The starting design was a 93-residue minibinder set against an acyl-CoA thioesterase from Actinomycetes.

Target sequence: MPVDVHVPDDAFRMPLTVRYYEADQQKVVFHGWYLNYFDEAFMAYLDSIGYGYDRAHADGVDFMVVHSEIDWHASLRWPGAAQIAVSPVHIGTTSMTVDFAAVRDGEVVCSARNIYVTIDLAEQTRISVPGTLREAVGSAGPFRRPRAGR

Starting binder: SIWRRIMRAMEKIEEAKEEMKKENLEAILIIVKDGDTITIMLIEKDHFKVYWHFPIPIIDDDDKEFLKPLEEIKEEVKKAKKYKIIEVEVEDD

Folding the sequences together gives this model.
């Protein structure tokens, strides 16, 4: 399913510096590392709104990714830098849908949409999204939209 | 762990890219069952997607509008001129 990707200037962004071991012999970042970049950015986003993993775990809450769609549009290289943009786009009863984009010099090189479920940390069972988290979450809108005809 | 599942998926993507070149495939769909986790990877010439799907008891009805069912993904892949669907079950160590 082709998508159009747009990242507003006011979206939350985590700086990323590519590490040597994340690239192959041609200095190109292995596509699997983007999943890690997006997980790190999700944690940074949650921290920025006052509901980081330390707070969540103290409340007995954890997050589990249950769905991920990732499109690789271009490459990052070592050495190199990017920003990982994050925008929650939907909060369900027990879940959050979040868009991500890796941006280098204004170009989107990779984009993703993850669905996380909130779980009880100890029992590992699905729970409702905490009210404090639901109230804290904002949005810069979706980054990923189905491609419009041109 | 999820990292082990991610690395396993990435290996399959590299294998699939080589196969697409050799057989001139337009699409490869890889379905990997690892315990209660199902990983679905759709690889196409211009891009590829990785999906993760947990068993239904974890996902509510109000989340389903953001998911595409596996059967719909299979039907879309079958519309390609040349495609391959690979199903793998992983045994735990």
């Amino acid at each position: 399913m082709p998508v159009d990707v747009h990242v507003p200037d006011d979206a939350f962004r985590m700086p990323l510096t590519v590490r040597y071991y994340e690239a192959d012999q041609q200095k190109v970042v292995f596509h699997g590392w983007y999943l890690n970049y997006f997980d790190e950015a999700f944690m940074a986003y949650l921290d920025s709104i006052g509901y980081g993993y330390d707070r969540a775990h103290a409340d007995g809450v954890d997050f589990m990714v249950v769905h991920s769609e990732i499109d690789w549009h271009a490459s990052l290289r070592w050495p190199g830098a990017a920003q990982i943009a994050v925008s929650p786009v939907h909060i369900g009863t027990t879940s959050m849908t979040v868009d991500f984009a890796a941006v280098r010099d204004g170009e989107v090189v990779c984009s993703a949409r993850n669905i996380y479920v909130t779980i009880d940390l100890a029992e590992q069972t699905r729970i409702s999204v905490p009210g404090t988290l639901r109230e804290a979450v904002g949005s810069a809108g979706p980054f990923r939209r189905p491609r419009a005809g041109r | 762990s999820i990292w082990r599942r991610i690395m396993r998926a990435m290996e399959k993507i590299e294998e699939a890219k080589e196969e697409m070149k050799k057989e001139n495939l337009e699409a490869i769909l890889i379905i990997v069952k690892d315990g209660d986790t199902i990983t679905i990877m759709l690889i196409e010439k211009d891009h590829f997607k990785v999906y993760w799907h947990f068993p239904i008891p974890i996902i509510d009805d109000d989340d389903k509008e953001f998911l595409k069912p596996l059967e719909e993904i299979k039907e879309e892949v079958k519309k390609a001129k040349k495609y391959k669907i690979i199903e793998v079950e992983v045994e735990d160590d």

All structures and outcomes here are computational predictions, and none comes from an experiment.

The binder's third strand lay alongside the target strand running from V65 to W72. On one side, its first helix placed W3, I6 and M10 against the target helix spanning H31 to N36. On the other, a binder loop reached the target's R126, while the binder's D63, F66 and L67 met the target's sheet around S95, H90 and I115. Each step mutated the parent, meaning the best binder so far.

## Step 1: Strand and loop

Scoring W52->Y with P57->F suggested better binding, and the pair was carried forward. The proline had offered only a backbone hydrogen bond to target R126, whereas phenylalanine rested on a hydrophobic patch formed by target M64, V66, V117 and I119. Y52 kept the tryptophan's contact with target S68, reached V65, and made backbone hydrogen bonds to H67 and S68. Covering the patch and firming up the strand pairing could both have helped.

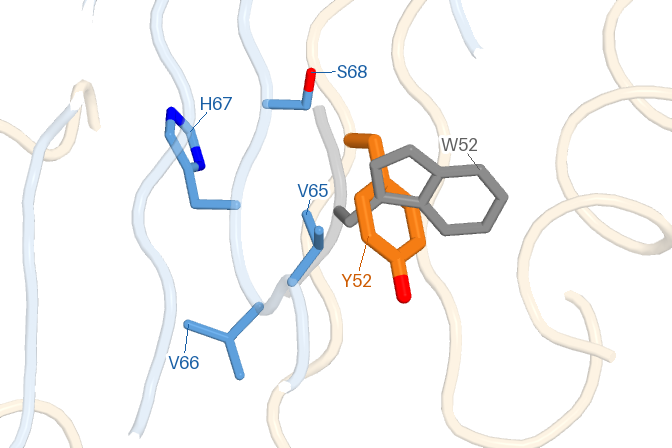
W52->Y beside target V65, V66, H67 and S68, with the old side chain gray, the new one orange and target residues blue. Throughout, dashed lines are the polar contacts of just the one model drawn; some don't hold up in repeat predictions, and the text doesn't count them.

## Step 2: Positions 49 and 66

K49->G with F66->N likely made a far looser binder, so the parent stayed. K49 had leaned on target D71, and F66 on target H90 and T97. The variant could not be placed reliably, leaving its contacts unknown. Glycine may have destabilized the strand, and asparagine would cover less surface than the aromatic ring.

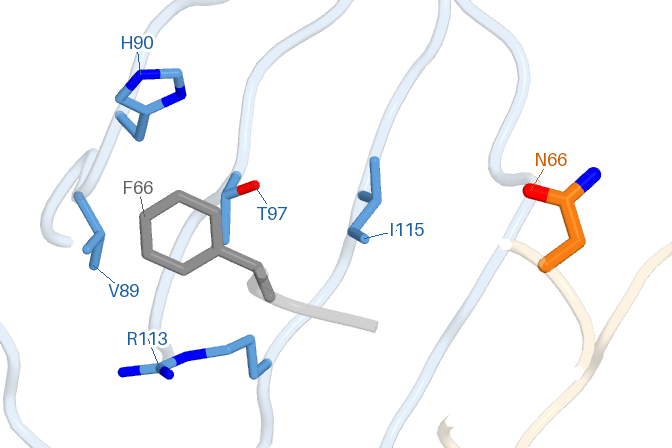
F66->N laid onto the parent's pose, near target V89, H90, T97, R113 and I115.

## Step 3: Two longer acids

With D62->E and D63->E, predicted engagement was comparable to the parent's, and neither was kept. E63 still hydrogen-bonded to target S95, though no longer to H90. D62 had only grazed target H90, G92 and T93, and E62 found no lasting partner. This edge of the site seemed to tolerate the extra length.

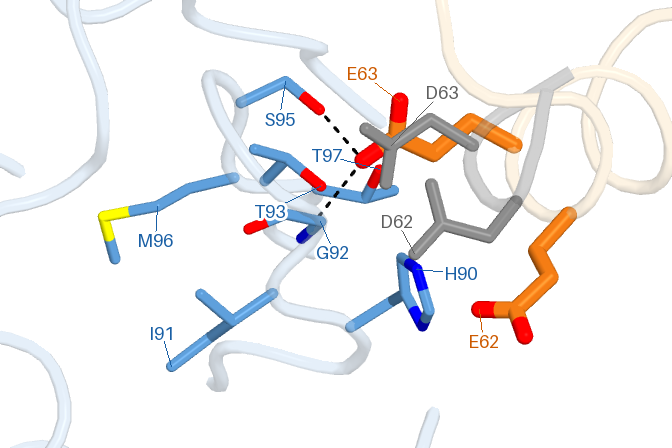
D62->E and D63->E near target H90, G92, T93 and S95.

## Step 4: Two branched side chains

The prediction for M10->V with Y52->T pointed to poorer binding, and both were dropped. Valine still touched target H31 but fell short of W72, which methionine had reached. Threonine retained the backbone bond to target H67 while losing the tyrosine's contacts with V65 and S68, including the backbone pairing. Either loss could explain the decline.

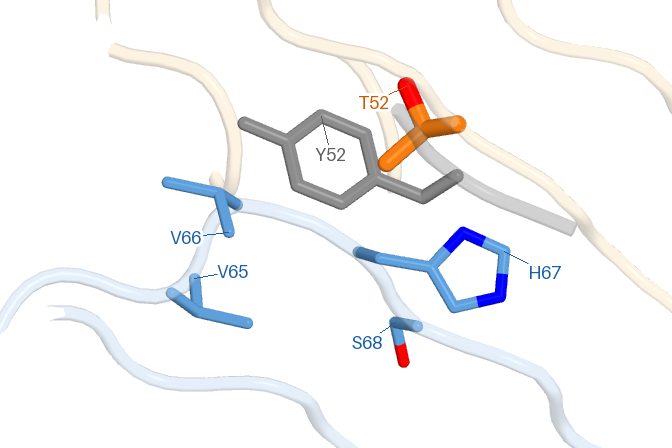
Y52->T opposite target V65, V66, H67 and S68.

## Step 5: Positions 10 and 51

M10->Q with Y51->H likely left binding neither tighter nor looser, and the parent stood. Glutamine, about as long as methionine, stayed on target H31 and traded W72 for F30. Histidine lay against target E69 as tyrosine had. Roughly preserving length and shape may have been enough.

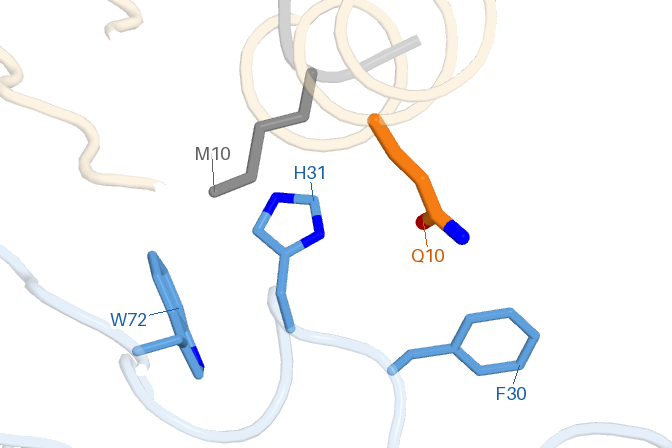
M10->Q among target F30, H31 and W72.

## Step 6: Strand and third helix

The computed effect of Y52->N with E76->Y was about neutral, so neither was adopted. Asparagine gave up the ring's packing but preserved the backbone bonds to target H67 and S68, adding another hydrogen bond to S68. Y76 met target M1 just as glutamate had. Alongside step 4, this hinted that backbone pairing mattered more at binder position 52 than an aromatic ring.

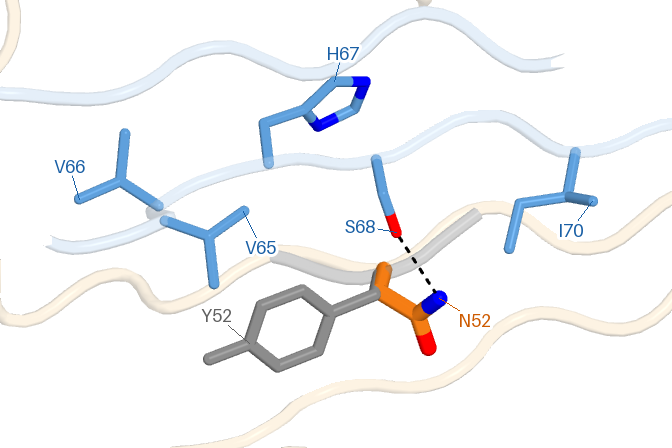
Y52->N with target V65 through S68 and I70.

## Step 7: Positions 2 and 48

Scoring I2->S with F48->I suggested improved binding, making this the new parent. I48 preserved the phenylalanine's packing against target H31 and W72 and its backbone bond to W72. Binder position 2 went from brushing target V65 to having no stable contact.

Nearby, binder H47 gained target H73 and binder K49 formed a salt bridge with target E69, though some loop contacts disappeared. The smaller residue may have let the strand settle differently, but the contacts offered no clear explanation.

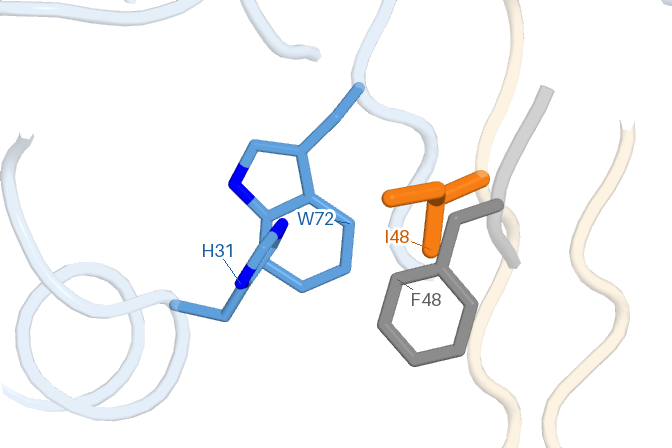
F48->I against target H31 and W72.

## Step 8: Two helix isoleucines

I13->D with I73->A was predicted to loosen binding greatly and was discarded. Aspartate replaced the isoleucine's packing against target H31 with a hydrogen bond, while alanine lost a marginal contact with target M1. One hydrogen bond may not repay the cost of pulling a charge out of water. Removing two isoleucines could also have weakened the binder's own fold.

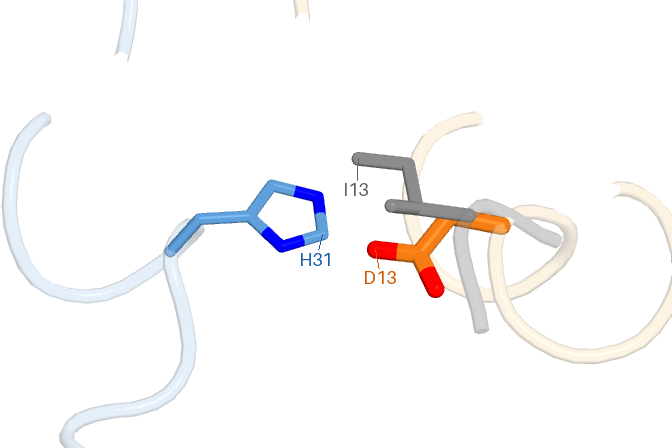
I13->D next to target H31.

## Step 9: Neighbors on the strand

Modelled engagement fell sharply with H47->R and I48->W, leaving the parent in place. H47 had hydrogen-bonded to target D71 and touched H73. Arginine lost both interactions and brought its positive charge close to target R147, a plausible source of repulsion. W48 kept the isoleucine's partners, target H31 and W72, although its bulk may have carried a cost too.

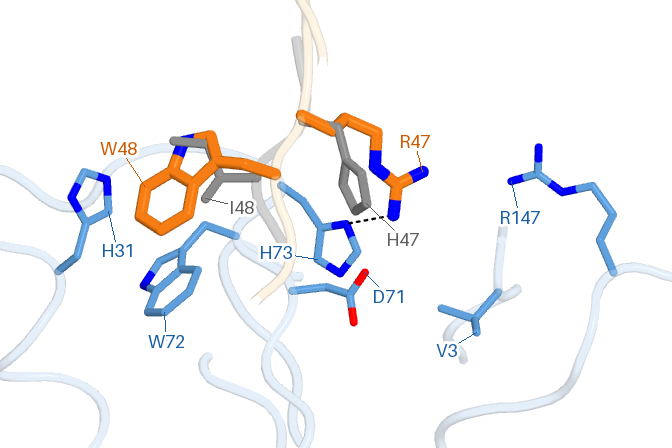
H47->R and I48->W near target H31, D71, W72, H73 and R147.

## Step 10: Positions 13 and 54

Scoring I13->S with F54->I indicated much poorer binding, and the pair was set aside. Serine hardly reached target H31. I54 held on to target V66 but lost the phenylalanine's contact with V65. This second steep drop on replacing binder I13 suggested a need for hydrophobic bulk there, though another mutation was present each time.

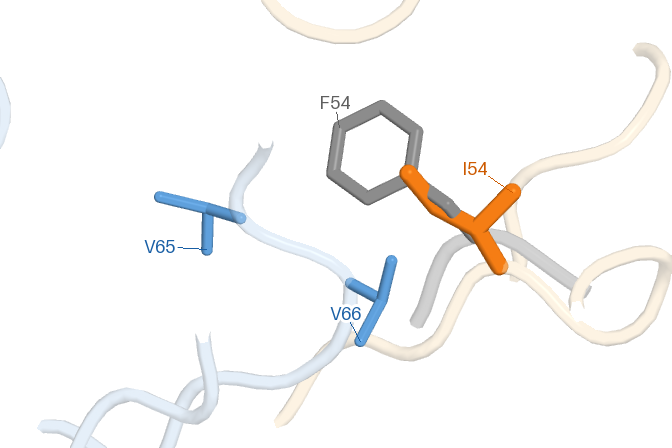
F54->I beside target V65 and V66.

## Step 11: Both ends of the strand

I48->W with F54->S likely gave a looser binder, so the parent remained. Tryptophan again preserved the contacts with target H31 and W72. Serine kept the backbone bond to target V66 but no longer packed against either V65 or V66. Crowding at one end of the strand or lost packing at the other could have been responsible.

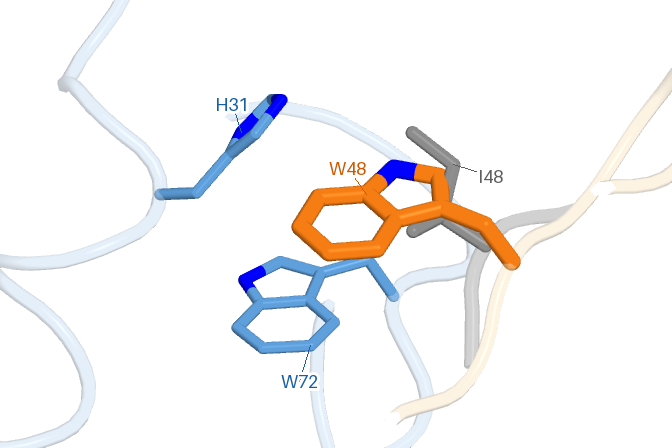
I48->W against target H31 and W72.

## Step 12: Two rings replaced

H47->L with F57->I reduced predicted engagement, and neither was retained. Leucine touched target D71 but could not hydrogen-bond to it, and lost H73. I57 reached only target V66, where phenylalanine had also covered M64, V117 and I119. The result fitted a preference for a polar partner at the aspartate and a broad ring on the hydrophobic patch.

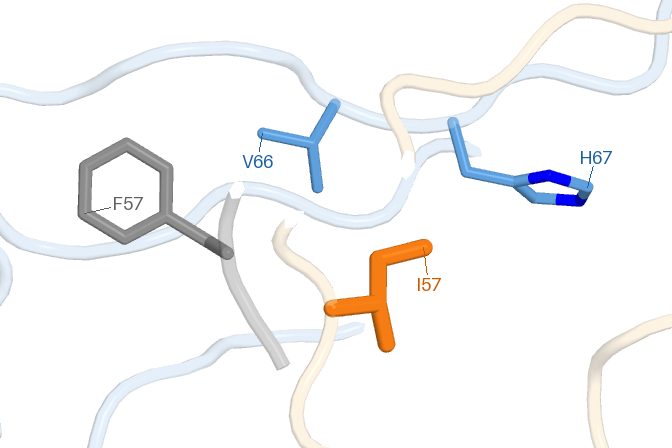
F57->I near target V66 and H67, with the parent laid onto the new pose.

## Step 13: Positions 54 and 67

The calculation for F54->N with L67->I suggested better binding, and this variant became the parent. I67 added target I115 to the leucine's contact with H67, perhaps because its branching fitted the sheet better. N54 kept only the backbone bond to target V66, so a ring was apparently dispensable there. Elsewhere, binder W3 gained a hydrogen bond to target D39, and binder I56 reached target M64.

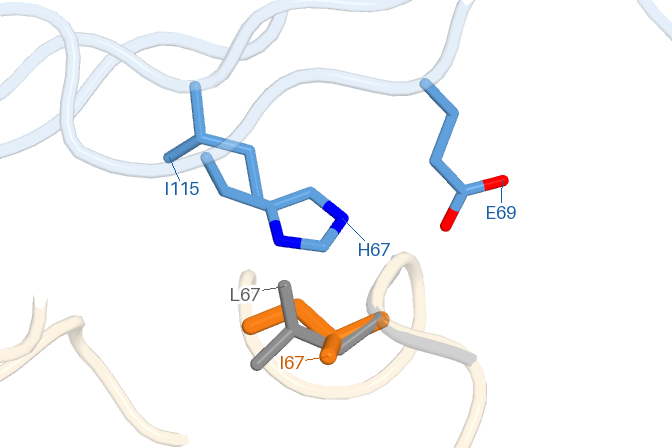
L67->I among target H67, E69 and I115.

## Step 14: Positions 52 and 68

Y52->W with K68->I likely bound about as tightly as the parent and was not kept. Tryptophan spread across target V65 through S68, and its backbone pairing moved from S68 to V66. I68 lost the lysine's contacts with target M1 and E69. The whole binder shifted, so new contacts at its N-terminus may have offset those lost by its W3.

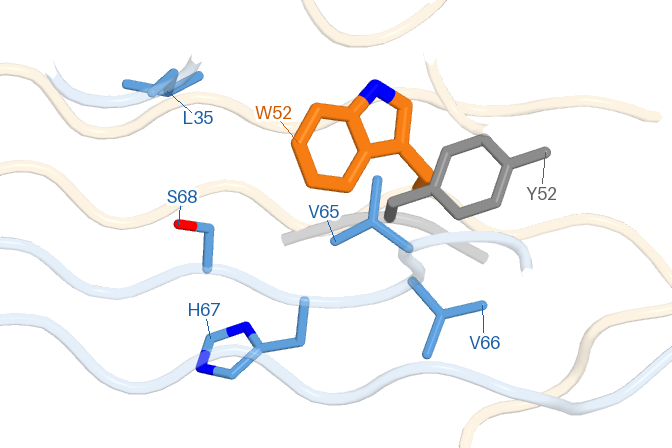
Y52->W near target L35 and V65 through S68, with the parent laid onto the new pose.

## Step 15: Positions 48 and 60

Computed engagement declined with I48->R and D60->H, and both were dropped. D60 had hydrogen-bonded to target T93, T94 and S95 and formed a salt bridge with R126. Histidine contacted only target R126, presumably a poor exchange for a carboxylate surrounded by hydrogen-bond donors. R48 retained its backbone bond to target W72 but stopped packing against it.

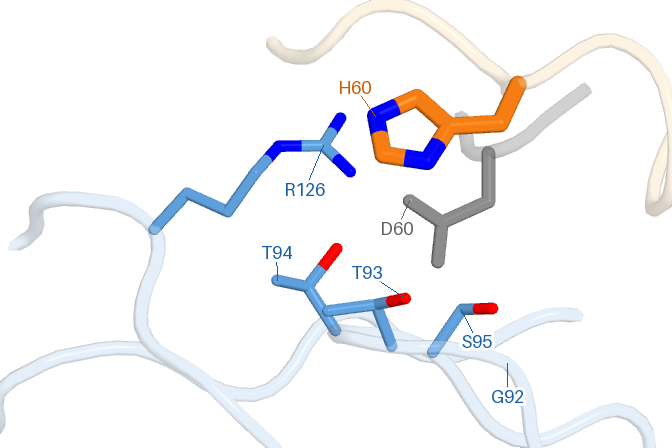
D60->H beside target G92, T93, T94, S95 and R126.

## Step 16: Positions 52 and 67

Scoring Y52->W with I67->L suggested weaker binding, so the parent held. This time tryptophan kept the tyrosine's backbone bonds while covering target V65 through S68, but binder W3 lost its hold on target S68 and its hydrogen bond to D39. Leucine gave up target I115. That agreed with step 13 in favoring isoleucine, although the tryptophan may have contributed.

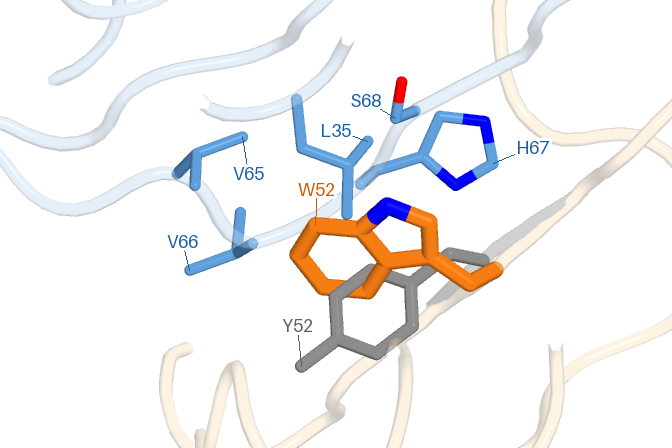
Y52->W with target L35, V65, V66, H67 and S68.

## Step 17: Two loop residues

I58->D with K68->I likely made a tighter binder, and both were kept. D58 retained the backbone bond to target R126, where a negative charge might be welcome, though no salt bridge appeared. I68 preserved the lysine's contact with target M1 and backbone bond to E69, and added packing against E69. These modest changes did not reveal which mutation mattered more.

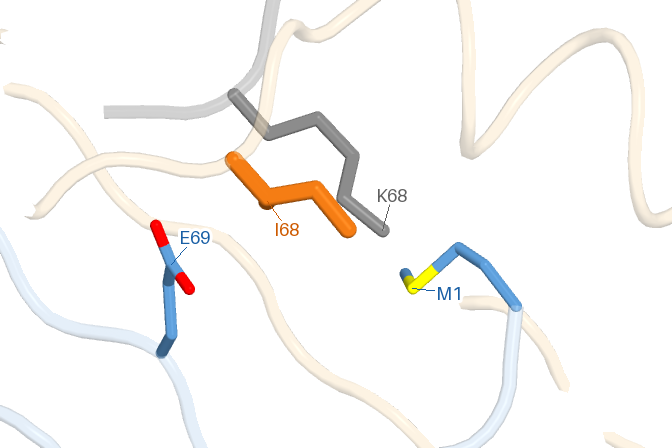
K68->I beside target M1 and E69.

## What this target wants

The step 17 variant was the best overall, with far better predicted binding than the start. It carried I2->S, F48->I, W52->Y, F54->N, P57->F, I58->D, L67->I and K68->I.

Final binder: SSWRRIMRAMEKIEEAKEEMKKENLEAILIIVKDGDTITIMLIEKDHIKVYYHNPIFDIDDDDKEFIIPLEEIKEEVKKAKKYKIIEVEVEDD

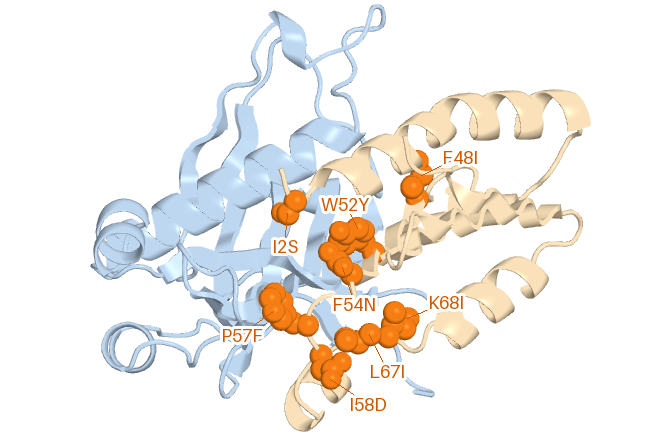
The final complex, with the target pale blue, the binder pale orange and side chains that differ from the start shown as orange spheres.

The predictions favored a paired strand at the center, with binder positions 48, 50, 52 and 54 making backbone bonds to target W72, I70, S68 and V66. Because mutations came in pairs, individual side-chain preferences remain inferences. On that strand, they pointed to a hydrogen-bonding histidine at 47, a compact hydrophobic residue at 48, and residues that preserve the pairing further along, such as tyrosine or asparagine at 52 and asparagine at 54.

On either side, the favored designs supplied hydrophobic cover: binder W3, M10 and I13 on the target helix, binder F57 on the patch around target M64 and V117, binder F66 over target H90 and T97, and binder I67 against target I115. Acidic residues at binder positions 60 and 63 suited the target's T93 to S95 segment.

The predictions argued against variants with small polar residues at binder positions 13 or 66, glycine at 49, tryptophan or arginine at 48, no ring at 57, or a positive charge facing target R147.